# Substitutions in a minibinder against an oyster plastocyanin-like protein

The target was a plastocyanin-like domain-containing protein from Crassostrea gigas.

Target sequence: MDIVWSSVLCLSAIITISQGKEVDLYVGIDEVEWTYKQTDNSDAVIRKAVYREYTDQSFSTRKPVTSQQGLLGPVLRASVGETLKIHVRNNAKRPFSFYTDGLKTQKNITGSATLGSPVSPGSTLTYIYIVTDNGPKSGSSAGDCVTSLYYSDVNFLQDTNSGLVGMLIVCQLDSERGVGKGRDRHQ

Starting binder, 69 residues: MSLAEKFDKDFEEVEKEFGKGVSEKVKKKLRKLFKEIKDKAVKKGLNVTRAEIAMLYVMFKNALIEEEQ

Predicted complex (target, then binder):
């Protein structure tokens, strides 16, 4: 009896071993209408595709968007020591992608999608990285951050002009964040 | 003029116009982001217009300033 319980606990511990804090980010590629109204009373409707952040894996509740954000995708944040899972769902009607140089030097995990692979309409691709440094010039100072682009690269200019571009910010883990005790941190 | 030289010229003009009052920390981040855009566009032989550079500059500038707070 006790040996069986111990074996189950060991297997469960092995299966659930975490490399650090897991961070799940849910990014939708959404179509929006951009109505171009001028004093001439003309309606020019331009259909754009943009990145938007969702609260969970259902992709049913979008996080708030500030007026200053405009068409820009959400700021995506990660810290050294985290396992970052970026779930990208294409809610649009054409293929788009998610690419960033900011994750190329990080540790990719088995089962992760390849950065830049086209995401078909209605599909979700998940990118999984262990964040081991904040970039090629990673410092030892807590709070140091490196900012990189993320974007769709099916048609680079067309996609980025639509608004399929955003910033990825990777920071060194500060002492509060590193121990998982965190004060209020807003992303 | 090459695509890279045109990009650099247009970016310098956009930064002079829209970068007034922006901290050097934010400007360094902007320059990094636009180097990424430039390198990608030049590799693909794509001309990024000054208007496109200006639009992206203002959007990234506003987002970076907000992140600094």
């Amino acid at each position: 009896m006790d040996i069986v319980w111990s074996s189950v606990l060991c297997l469960s511990a092995i299966i659930t071993i975490s490399q650090g804090k897991e961070v799940d980010l849910y990014v939708g590629i959404d179509e929006v209408e951009w109505t171009y109204k001028q004093t001439d009373n003309s309606d020019a409707v331009i259909r754009k595709a943009v990145y938007r952040e969702y609260t969970d894996q259902s992709f049913s509740t979008r996080k708030p968007v500030t007026s200053q954000q405009g068409l820009l995708g959400p700021v995506l944040r990660a810290s050294v020591g985290e396992t970052l899972k970026i779930h990208v769902r294409n809610n649009a009607k054409r293929p788009f992608s998610f690419y960033t140089d900011g994750l190329k030097t990080q540790k990719n995990i088995t089962g992760s999608a390849t950065l830049g692979s086209p995401v078909s309409p209605g599909s979700t691709l998940t990118y999984i990285y262990i964040v081991t440094d904040n970039g090629p010039k990673s410092g030892s100072s807590a709070g140091d951050c490196v900012t990189s682009l993320y974007y769709s690269d099916v048609n680079f200019l067309q996609d980025t002009n639509s608004g399929l571009v955003g910033m990825l910010i990777v920071c060194q883990l500060d002492s509060e964040r590193g121990v998982g005790k965190g004060r209020d941190r807003h992303q | 003029m090459s695509l890279a030289e045109k990009f650099d010229k247009d970016f310098e003009e956009v930064e002079k116009e829209f970068g007034k009052g922006v901290s050097e920390k934010v400007k360094k981040k902007l320059r990094k982001l636009f180097k990424e855009i430039k390198d990608k566009a030049v590799k693909k032989g794509l001309n990024v217009t000054r208007a496109e550079i200006a639009m992206l500059y203002v959007m990234f500038k506003n987002a970076l300033i907000e992140e600094e707070q």

All structures and binding effects below were computed rather than measured, so experiments might tell a different story.

## Helix 3 opposite target L72

The binder bearing F60M was predicted to stick to the target less well than the starting sequence, which remained the working design. F60, on the binder's helix 3, had rested against a hydrophobic patch formed by target L72, L149, V165 and M167. Methionine reached the same residues except V165. Elsewhere, binder M59 picked up target G70, while binder E36 stopped packing against target L149. A flexible chain probably filled this patch less completely than a broad, rigid ring.

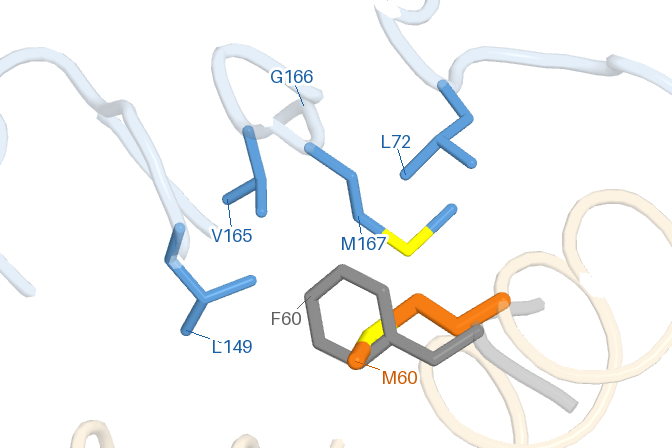
F60M beside target L72, L149, V165 and M167, with the old side chain in gray, the new one in orange and target residues in blue. Dashes in these pictures mark polar contacts in a single prediction; the text counts only contacts that most of the models share.

In the M59G variant, predicted recognition of the target was far poorer than in the working design. M59, also on helix 3, had leaned on target L72, a loop residue that glycine hardly reached. The missing side chain may have been only part of the cost, since glycine also tends to destabilize a helix.

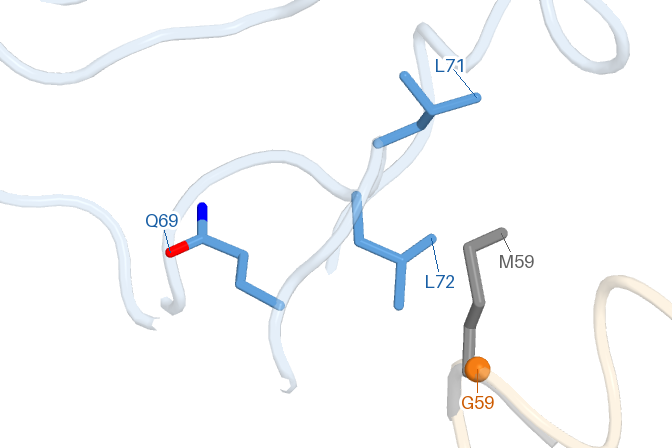
M59G with target Q69, L71 and L72.

F60R sharply lowered predicted binding. The variant could not be placed on the target with confidence, so there were no new contacts to interpret. Most likely the leucine, valine and methionine side chains that had surrounded the phenylalanine offered nothing to compensate for burying a positive charge.

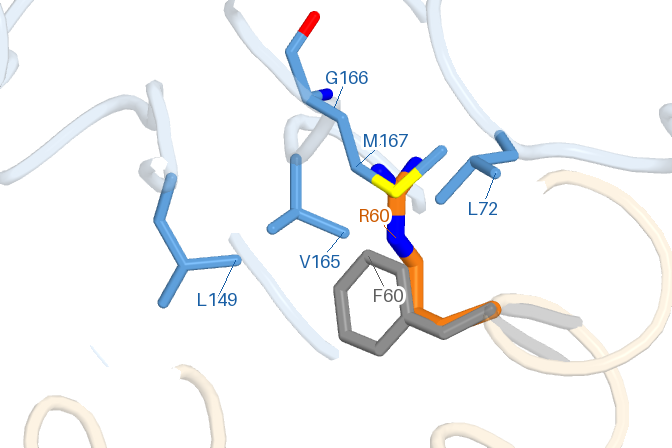
F60R, overlaid on the working design's pose, with target L72, L149, V165 and M167.

## Helix 2 along the target strand at L149

Relative to the working design, E36D made a much poorer binder in the prediction. E36, on the binder's helix 2, had packed against target L149 and hydrogen-bonded to its backbone, despite lying near the like charge of target D101. Aspartate, shorter by a methylene, lost the hydrogen bond and only grazed L149. It apparently kept the liability of an acid without the reach that had made glutamate useful.

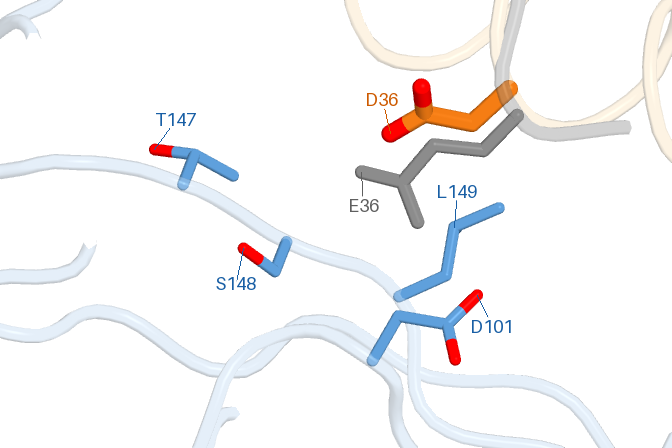
E36D with target D101, T147, S148 and L149.

Judged against the working design, E36M diminished the computed binding. Methionine preserved the packing against target L149 and removed the like charge near target D101, but it could not make the backbone hydrogen bond. Relieving the repulsion was evidently not enough in itself to improve this position.

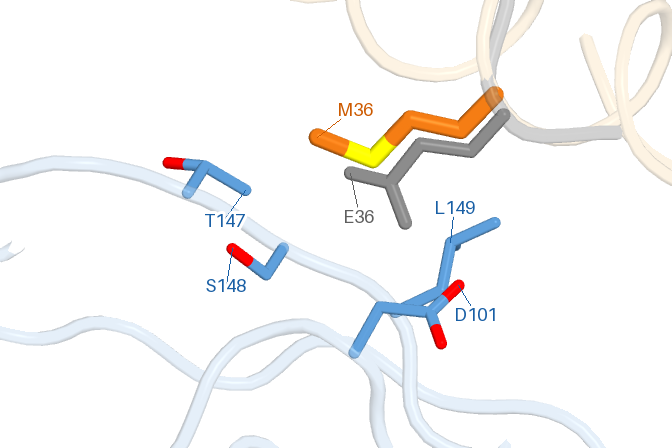
E36M beside target L149, with D101, T147 and S148 also drawn.

With E36T in place, the target was expected to be held about as tightly as before, and the working design kept E36. Like methionine, threonine packed against target L149 with neither the hydrogen bond nor the charge clash. Binder M59 also lost its contact with target L72. Neither the hydrogen bond nor that M59 contact therefore seemed indispensable, and the contacts did not explain why threonine fared better than methionine.

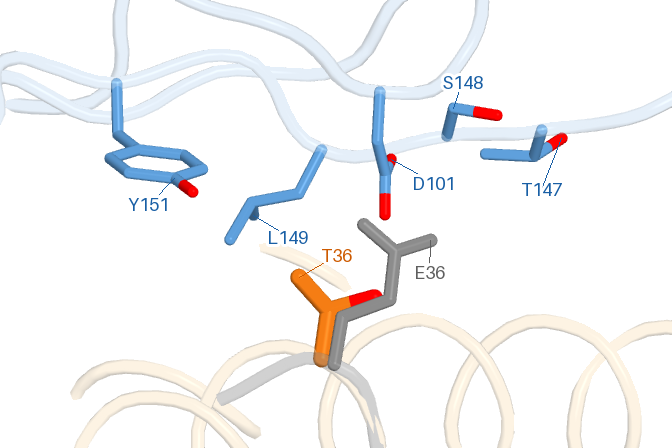
E36T with target D101, S148, L149 and Y151.

## Around target F156 and the neighboring hydrophobic patch

The binder bearing K40Y was predicted to stick far less well than the working design. K40, one turn further along helix 2, had laid its aliphatic stem against target Y151 and F156 and formed a salt bridge with target D153. Tyrosine kept both aromatic neighbors but offered D153 only a neutral hydrogen bond, and binder K44 came away from F156. The loss of charge pairing, perhaps compounded by the bulk of the ring, was the likely cause.

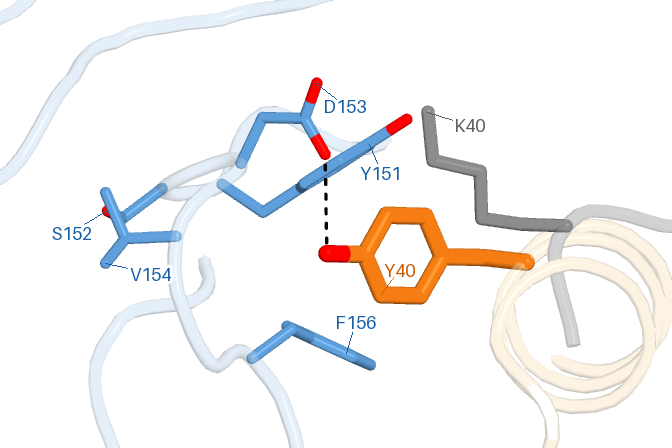
K40Y with target Y151, D153 and F156.

In the F60A variant, modelled recognition of the target was much poorer than in the working design. No reliable binding pose emerged. A methyl group could hardly span the patch between target L72, L149, V165 and M167. Together with the methionine and arginine results, this suggested that binder position 60 needed both size and hydrophobicity, and that the ring supplied them best of the side chains tried.

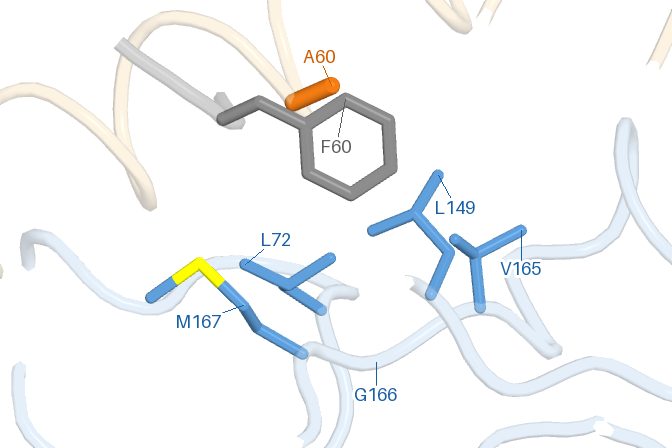
F60A with target L72, L149, V165 and M167.

Here E36V lowered predicted binding. Valine packed against target L149 without glutamate's backbone hydrogen bond, while binder K40 lost target Y151 and binder L46 lost target F156. Valine and threonine are nearly the same shape, so their different outcomes hinted that this site preferred some polarity, although no hydrogen bond from threonine was seen. Across all the substitutions at position 36, the best reading was that a side chain should both reach L149 and carry a polar group.

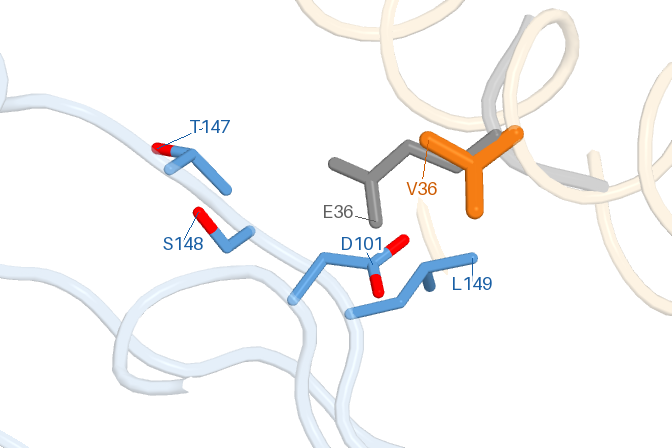
E36V with target D101, T147, S148 and L149.

Relative to the working design, A41F was predicted to be a much poorer binder. A41, on helix 2, had only brushed target F156. The new ring packed against target L149, Y151, F156 and T160, but the binder shifted as a whole. Binder K40 and K44 both lost their salt bridges to target D153; K40 also left F156 and paired with target D101 instead, while binder M59 met target Q69. The ring seemed to act as a wedge, making its own contacts at the expense of a better overall fit.

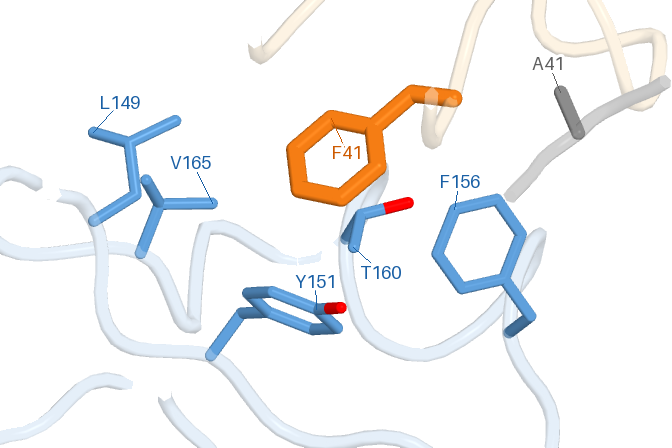
A41F among target L149, Y151, F156, T160 and V165.

Judged against the working design, K40M conferred weaker predicted binding. Methionine imitated the lysine stem, packing against target Y151 and F156, but had no charge to offer target D153. Further away, binder F60 gained target G166, binder L46 lost target L157, and binder E52 lost both its packing and its hydrogen bond with target N161. Both replacements of K40 had kept the aromatic packing, given up the salt bridge and fared worse, which pointed to the positive charge as important.

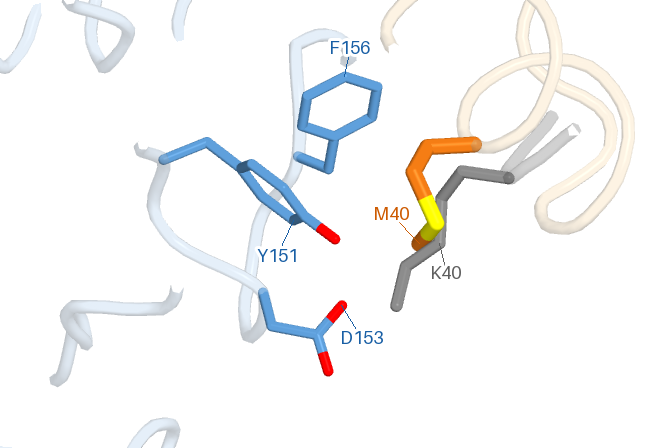
K40M with target Y151, D153 and F156.

With L33Q, the target was expected to be held far more weakly than by the working design. L33, on helix 2, had sat against target T147, S148, L149 and M167, adjoining the surface covered by binder F60. The glutamine variant gave no trustworthy pose. Its size was similar, so the probable difficulty was putting a polar amide where a hydrophobic side chain had been sheltered.

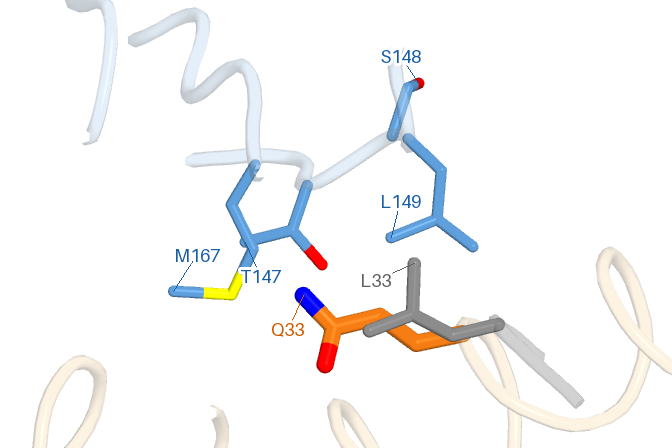
L33Q with target T147, S148, L149 and M167.

## The target-facing side of helix 3

The binder bearing M59T was predicted to stick much less well than the working design. Where methionine had reached target L72, the threonine variant left the binding arrangement uncertain. Threonine is short and β-branched and, like glycine, is a poorer helix former than methionine. Since the E36T design had lost the L72 contact without evident cost, both results at position 59 may have reflected the shape or stability of the helix as much as direct packing.

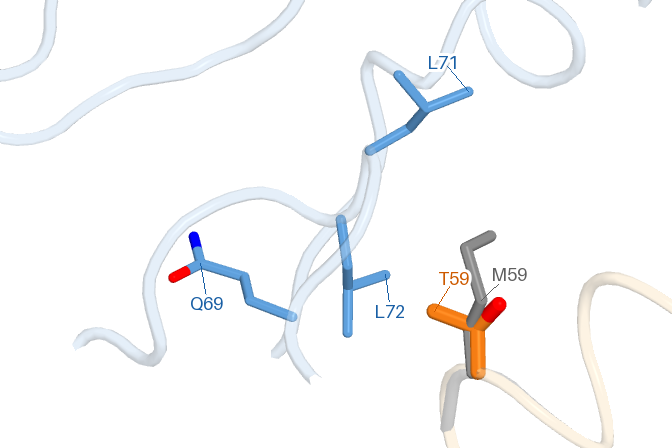
M59T, overlaid on the working design's pose, with target Q69, L71 and L72.

In the A63Q variant, predicted recognition of the target improved, and this became the working design. A63, a turn beyond F60 on helix 3, had made only glancing contact with target L72 and M167. Glutamine packed against both and extended to target V75. On helix 2, binder E36 gained packing against target S148 and binder K40 a hydrogen bond to target Y151. The longer side chain probably filled spare room at the edge of the hydrophobic patch, where its amide might remain partly solvated.

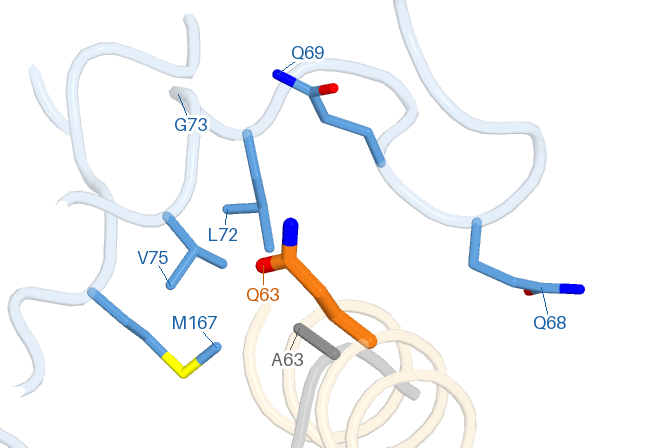
A63Q with target L72, V75 and M167 and nearby Q68, Q69 and G73.

Added to the A63Q working design, L56H raised predicted binding again and was carried forward. L56, a turn before F60, had scarcely met target T160 and V165. Histidine packed against target T160 and N161 and hydrogen-bonded to the T160 backbone. Binder E36 stopped packing against target L149, and the new bond from binder K40 to target Y151 disappeared, but the gain outweighed these losses. A ring able to hydrogen-bond apparently suited this polar part of the target better than leucine had.

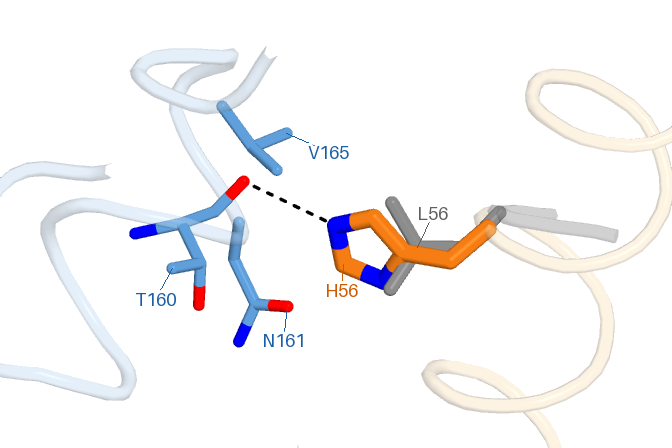
L56H with target T160, N161 and V165.

## Helix 2 between target L149 and F156

Relative to the working design, now carrying A63Q + L56H, I37N made a far poorer binder in the prediction and was not kept. I37 had bridged target L149 and F156. The variant was modelled in a different pose, with asparagine against D2, I3 and W5 at the target's N-terminus and hydrogen-bonded to the I3 backbone. Those contacts were best read as a sign that the original site had become unfavorable once a polar residue replaced the isoleucine.

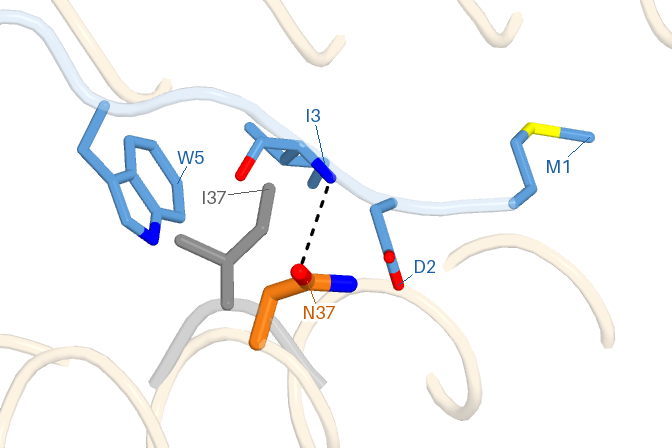
I37N, with the previous binder overlaid on the new pose, beside target M1, D2, I3 and W5.

## The resulting interface

The best design overall was A63Q + L56H. It was predicted to bind far better than the starting sequence, with a confidently modelled interface.

Final binder: MSLAEKFDKDFEEVEKEFGKGVSEKVKKKLRKLFKEIKDKAVKKGLNVTRAEIAMHYVMFKNQLIEEEQ

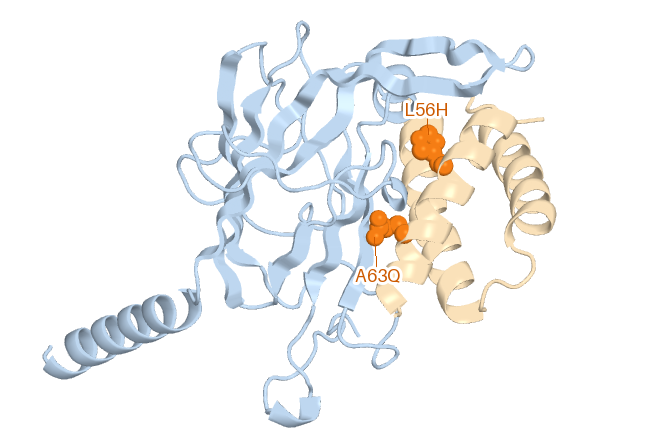
The final complex, with the target in pale blue, the binder in pale orange and the substituted side chains H56 and Q63 as orange spheres.

The predictions favored a hydrophobic center, with binder L33, I37 and F60 gathered around target L149, and F60 also covering target L72, V165 and M167. Position 60 did best with a large aromatic ring, and polar replacements at 33, 37 or 60 were very costly. Binder position 40 favored a long, positively charged side chain that could lie along target Y151 and F156 and pair with D153. Position 36 accepted glutamate or threonine. Methionine was preferred at 59, possibly for the helix's sake, as it was not a clear contact in the final complex.

The predicted gains came from enlarging or reshaping side chains that had barely reached the target: glutamine at 63 against target L72, V75 and M167, and histidine at 56 against target T160 and N161. Other binder contacts were present but never tested by substitution: K32 with target T147 and S148, K44 and L46 with target F156, E52 with target N161, L64 with target M167, and E67 in a salt bridge with target R77.

The predictions argued against shrinking F60, neutralizing K40, placing glycine or threonine at 59, and using aspartate or a purely hydrophobic residue at 36. They also argued against a bulky ring at 41, where added contact came with a displaced binder and broken salt bridges.